A binder for this site on a Sphingomonadaceae gene transfer agent protein faces a mixed surface. Greasy and aromatic side chains lie on helices among polar groups, with exposed backbone nearby. Burying the greasy parts is generally favorable, but any polar group that loses its water needs a new partner.

Target sequence: MRSATLTNQFVGEGYHSLRLGIDELIQLQEKLGAGPNVVATRLLQGEWLVDDIRETIRLGLIGGGMSQKDAFDLVNRCVKEGYLMDYMSVAANTLYAALTGIEDEPLPGEADAPTMENQTPSED

Starting minibinder, 82 residues: SDEEILRLFEEVIRALREGKGEEEVKRAMERLARALERAGDDLMASVVRLLIEKLERGESYSSLLMQAETPRNVFKNVAENN

Computed backbone of the complex, before any changes:
Amino acid sequence: MRSATLTNQFVGEGYHSLRLGIDELIQLQEKLGAGPNVVATRLLQGEWLVDDIRETIRLGLIGGGMSQKDAFDLVNRCVKEGYLMDYMSVAANTLYAALTGIEDEPLPGEADAPTMENQTPSED
Amino acid sequence: SDEEILRLFEEVIRALREGKGEEEVKRAMERLARALERAGDDLMASVVRLLIEKLERGESYSSLLMQAETPRNVFKNVAENN
């Protein structure tokens, strides 16, 4: 089973979950005037536009659970001139994961070790 | 597999970093693109094929190396997201 949620992505002052669901992908497409595949290709080639980074992260934060106001404020405060290179991988990771999917962690008891319960933060 | 694709990414990066001949770099990129296509990752495969086009147009190895790092890192990060 695949998901589109990336955890542990650093944005501004902390780590966040980023997710572009279908609603966020449609909004991204409308805002940027380009389909998500085109935007992902620009990001992966290092040929991004400013809003490829900023809007992908803003909508990813919203899809990951942040309020629209907080996502707007965070991106305007932190994902700005002088910092855009710091965030291009975060934007690329988020959009690539949305388009291709991430293999889910095994459900409790599904695949392997006795400590596979999903609430255990094993990589923290 | 993701491990094979990551190995193929590293072969491309190594060939560029070490200044291997253009034919050797192109072969490494083609192996990577085909592996991505077999895995159904047409987006990442198309990105790699754009690198091949840039190589053929004479773009410098230092530029191509910088451009290859992003897709390699994104593939690795997403494959390793727990």

All structures and binding outcomes here are computational estimates, and none has been measured.

## Variant 1: K54L+N82Q

Once K54L+N82Q is introduced, predicted binding weakens, so the starting design stays. On binder helix 3, K54 forms a salt bridge with target E47, which leucine cannot replace. At the binder's tail, Q82 gains packing against target I102 and E103 and a hydrogen bond to the E103 backbone. The lost charge pair may outweigh that gain, though neither replacement is tested alone.

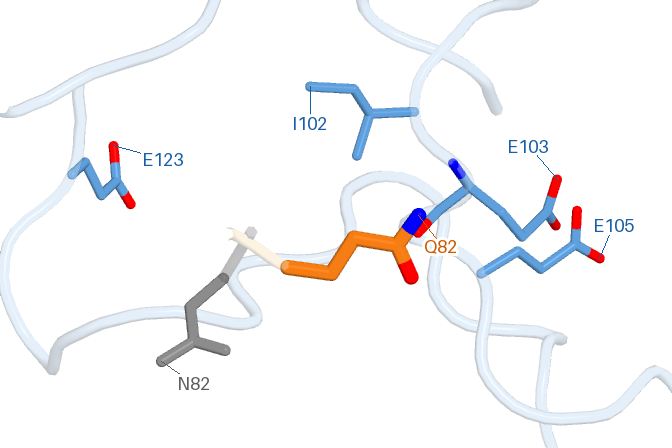
N82Q near target I102, E103 and E105, with the old side chain gray, the new one orange and target residues blue. The close-ups each come from a single predicted structure, whose polar contacts are dashed; the text counts only contacts that most of the models share.

## Variant 2: L43S+N82K

For L43S+N82K, the computed verdict is strongly unfavorable, and the pair is dropped. Binder L43 rests against target A40 and L44, while N82 only grazes target E105. The variant cannot be placed reliably on the target, so lost hydrophobic cover is only a possible explanation.

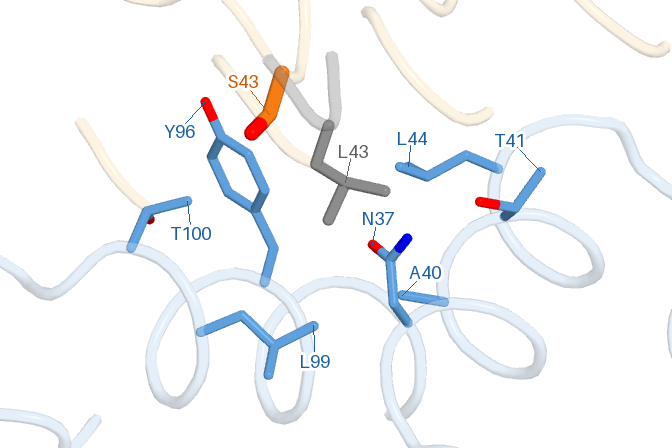
L43S, with target A40, L44, Y96 and L99.

## Variant 3: Y61H+N81Q

Under Y61H+N81Q, modelled binding is better, making this the best design so far. Binder position 61 has no lasting contact with the target before or after. On helix 4, Q81 keeps the asparagine's packing against target L6 and its hydrogen bond to the T7 backbone, and also reaches I102. Glutamine's extra methylene plausibly helps, although a contribution from H61 cannot be excluded.

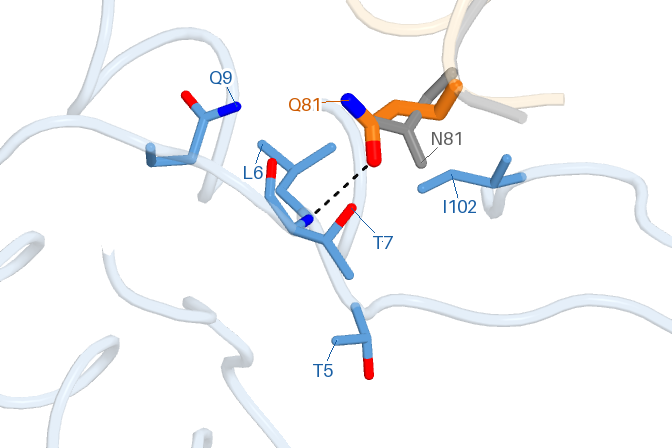
N81Q beside target L6, T7 and I102.

## Variant 4: V47S

The binder carrying V47S is predicted to underperform the best design so far and is set aside. Both side chains touch target L44, but small, polar serine offers a leucine less nonpolar surface, which probably explains the decline. Farther away, binder N82 loses a hydrogen bond that it now makes to the target E103 backbone in the best design so far.

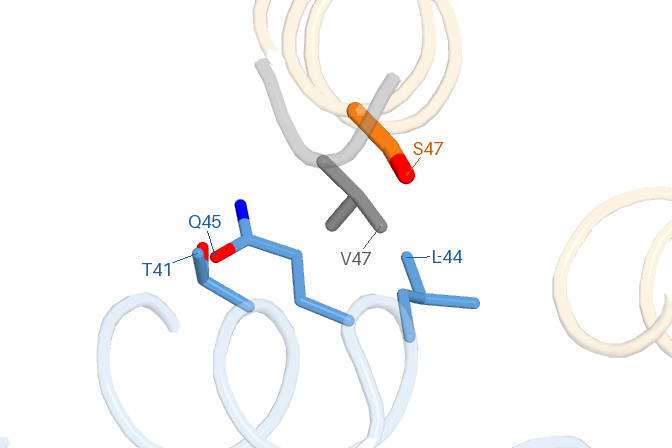
V47S beside target T41, L44 and Q45.

## Variant 5: L43V+L50A

The L43V+L50A variant's predicted hold on the target fades, and it is not kept. Binder L43 lies against target A40 and L44, and binder L50 against target Q45. The shorter replacements only skim these residues, suggesting that helix 3 needs side chains with enough reach.

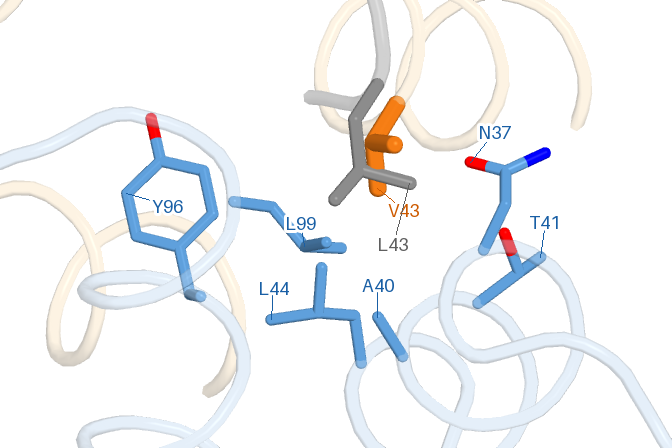
L43V among target N37, A40, T41, L44 and L99.

## Variant 6: M66E

With M66E in place, the binder is expected to be neither tighter nor weaker, and M66 stays. Neither side chain at this helix 4 position steadily contacts the target, which is probably why a new charge matters so little.

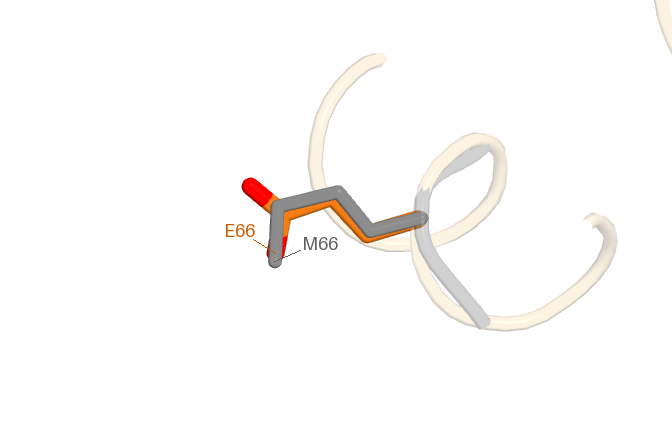
M66E, with no target residue close enough to be drawn.

## Variant 7: F75M+N82H

The prediction for F75M+N82H is unfavorable, so neither is adopted. Binder position 75 only brushes target Y96 either way, while H82 gives up the hydrogen bond to the target E103 backbone. Binder P71 and N73 gain contacts with target L44 and S89, respectively, but V78 loses target A97 and Q81 loses target L6. Loosening the end of helix 4 may cost more than these gains return.

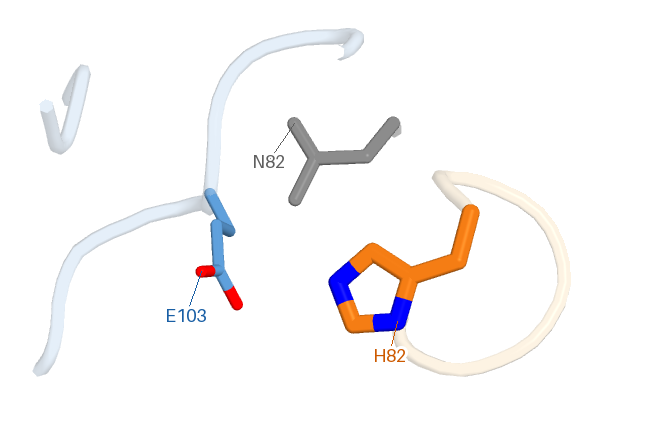
N82H near target E103, with the old binder laid onto the new pose.

## Variant 8: P71M

Under P71M, computed binding improves, and the replacement is carried forward. Proline hardly reaches target L44, whereas the long, flexible methionine settles against it. Removing a proline may also favor helix 4 itself. The neighbors adjust: binder V47 gains target T41 and Q67 gains target Q45, while binder L43 and T70 come away from L44. Even a single replacement can redistribute packing across a patch.

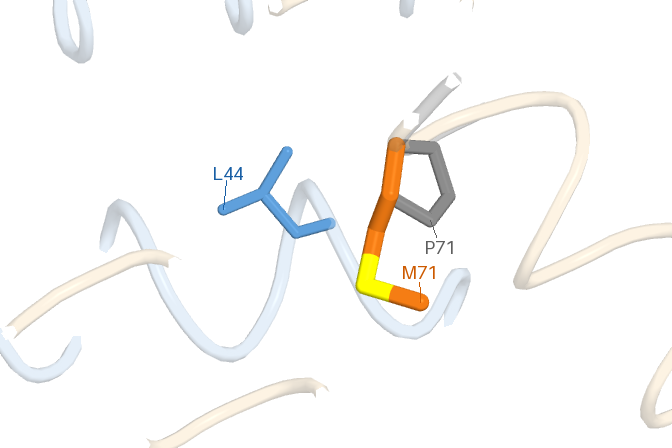
P71M beside target L44.

## Variant 9: L50S+Q81G

Carrying L50S+Q81G, the binder falls short of the best design so far in predicted binding and is discarded. S50 trades packing against target Q45 for a hydrogen bond to it. G81 loses glutamine's packing with target L6 and I102 and its bond to the T7 backbone. The new hydrogen bond apparently cannot offset these losses, and glycine also tends to destabilize helices.

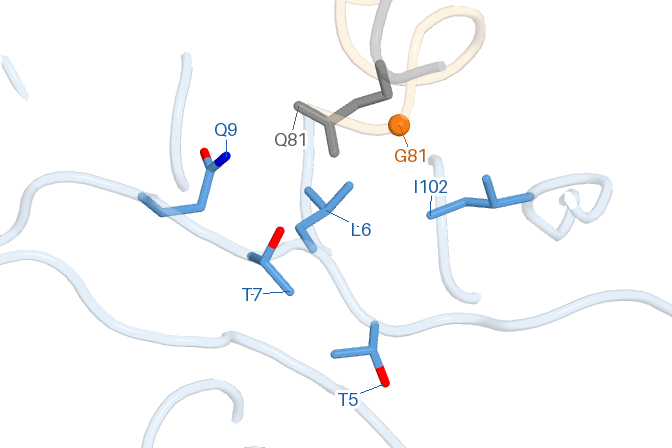
Q81G near target L6, T7 and I102.

## Variant 10: Q67Y+Q81W

The Q67Y+Q81W variant's modelled engagement drops sharply, and it is rejected. Binder Y67 still leans on target Q45. W81 retains target L6 but loses I102 and the T7 backbone bond, so bulk seems a poor substitute for a well-placed amide. New contacts with target R2, a salt bridge from binder D41 and packing from F75, do not rescue the pair.

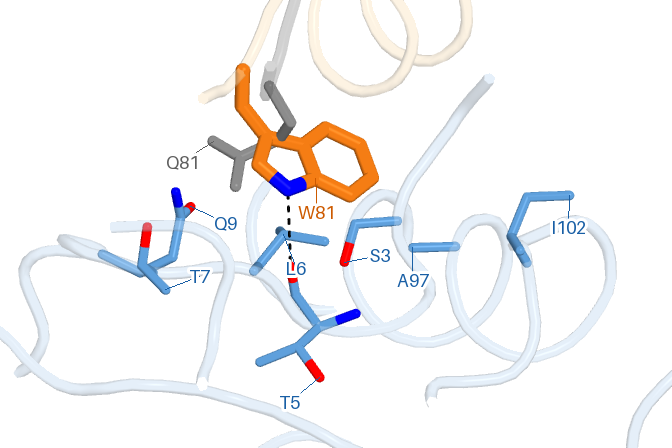
Q81W near target L6, T7, A97 and I102.

## Variant 11: M71L

Once M71L is introduced, the binder is predicted to be weaker, so M71 remains. Leucine still meets target L44, and binder L43 regains it, but binder M44 loses that residue and Q67 loses target Q45. Since leucine is also hydrophobic and suits a helix, methionine's advantage probably lies in its unbranched shape.

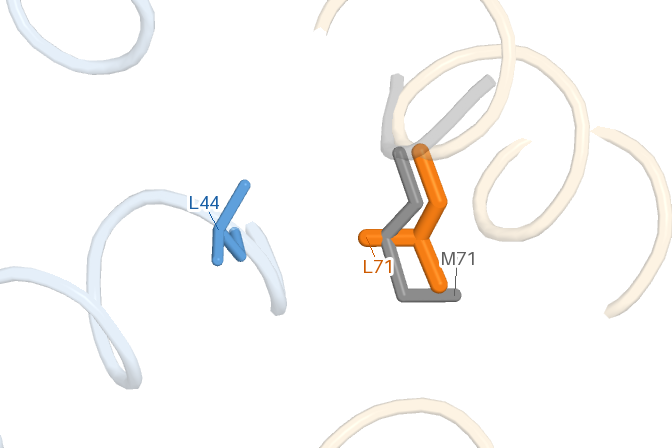
M71L beside target L44.

## Variant 12: L43V+L50M

The computed call on L43V+L50M is unfavorable, and both leucines stay. Binder L43 now sits against target L99, and valine keeps that contact while adding T100. M50 keeps target Q45 and adds T41. These contacts do not explain the decline, although both variants containing V43 fare worse, and valine suits helices less well than leucine.

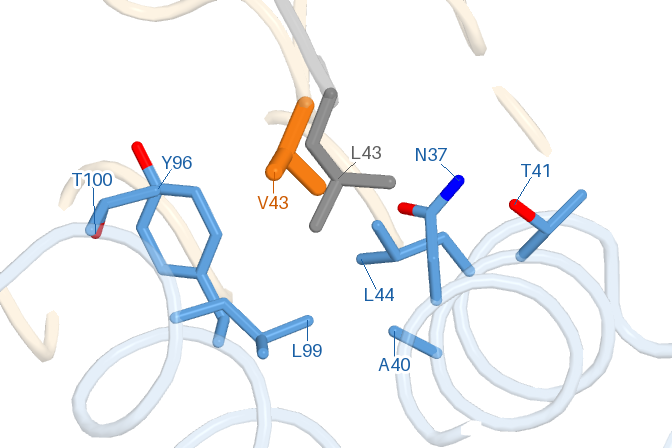
L43V near target A40, L99 and T100.

## Variant 13: V74A+F75M

Under V74A+F75M, predicted binding is far worse, and the pair is left behind. Binder V74 nestles among target L44, A92 and Y96. Alanine loses these partners and instead touches target N93, with a backbone hydrogen bond. Binder M75 gains target Y96 and T70 regains target L44, but neither seems to make up for the vacated hydrophobic space. F75M could share the responsibility.

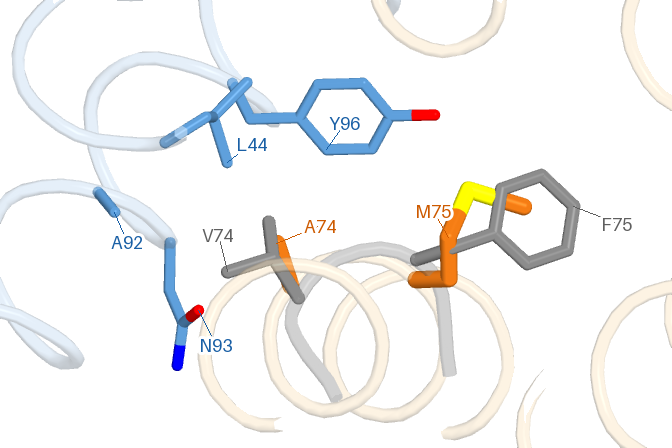
V74A+F75M with target L44, A92, N93 and Y96.

## Variant 14: D41V+L43M

The binder bearing D41V+L43M is computed to trail the best design so far by a wide margin and is dropped. In a binder loop, D41 both touches and hydrogen-bonds to target Y96, whereas valine keeps only the packing. M43 moves from target L99 to A40, L44 and Y96, while binder L50 and V78 lose target Q45 and A97, respectively. Depriving the tyrosine of a polar partner is a plausible cost, but it cannot be separated from the repacking.

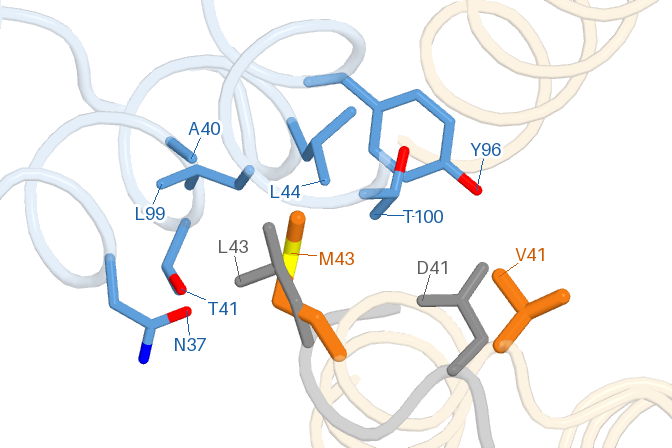
D41V+L43M with target A40, L44, Y96 and L99.

## Variant 15: V47S+Q67K

The V47S+Q67K variant's engagement is predicted to strengthen, and it becomes the best design so far. S47 gives up packing with target T41 and L44 for a backbone hydrogen bond to Q45. Binder K67 keeps the packing against Q45 and bonds to its backbone, and binder K54 also gains a hydrogen bond to Q45.

V47S alone is unfavorable in variant 4, so context may matter. Perhaps M71 now covers L44 well enough to free position 47, or perhaps K67 simply outweighs a continuing cost of serine.

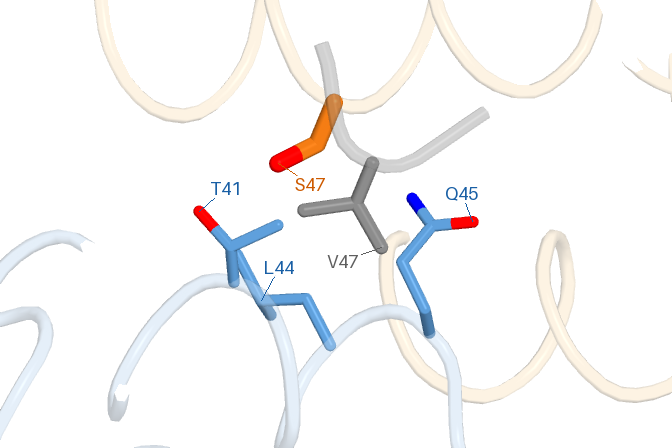
V47S with target T41, L44 and Q45.

## Variant 16: L65E

With L65E introduced, predicted binding is about the same, and L65 is retained. Like its neighbor 66, binder position 65 makes no sustained target contact with either side chain, consistent with the neutral result.

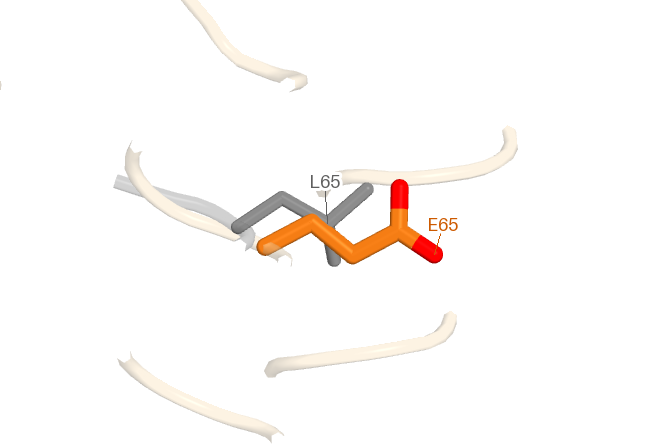
L65E, with no target residue near enough to be drawn.

## What this target wants

The best design overall is variant 15, which carries V47S+Y61H+Q67K+P71M+N81Q. It has a confidently modelled interface and is predicted to bind far better than the start.

Final sequence: SDEEILRLFEEVIRALREGKGEEEVKRAMERLARALERAGDDLMASSVRLLIEKLERGESHSSLLMKAETMRNVFKNVAEQN

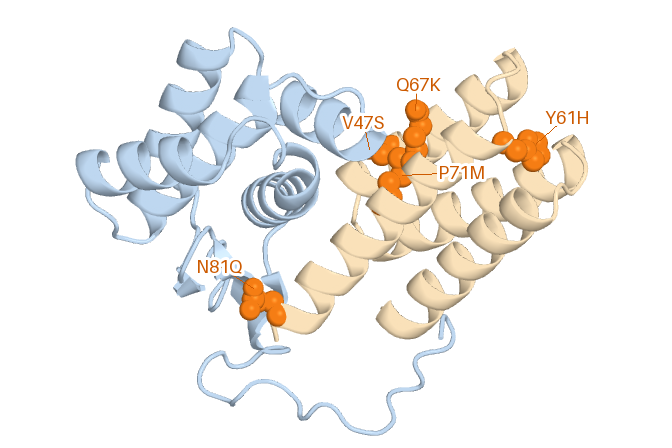
The whole final complex, with the target pale blue, the binder pale orange and side chains that differ from the start as orange spheres.

The predictions favor hydrophobic cover over target L44 and Y96, supplied by binder M44, a flexible methionine at 71 and valine at 74. Alongside, binder L43 meets target A40 and L99, V78 meets target N93, Y96 and A97, and N77 rests against target N93.

Around that center, they favor matched polar partners. Binder D41 bonds to target Y96, and K54 pairs with target E47. Target Q45 takes hydrogen bonds from binder S47, K54 and K67, with L50 packed beside it. Glutamine at binder position 81 spans target L6 and I102 while bonding to T7.

The predictions argue against leucine at binder position 71 and against serine at 47 without the accompanying changes. They also discourage shrinking 43, 50 or 74, making 41 or 54 nonpolar, and placing glycine or tryptophan at 81, though that evidence comes from paired replacements. Glutamate at 65 or 66, away from the target, offers no expected gain.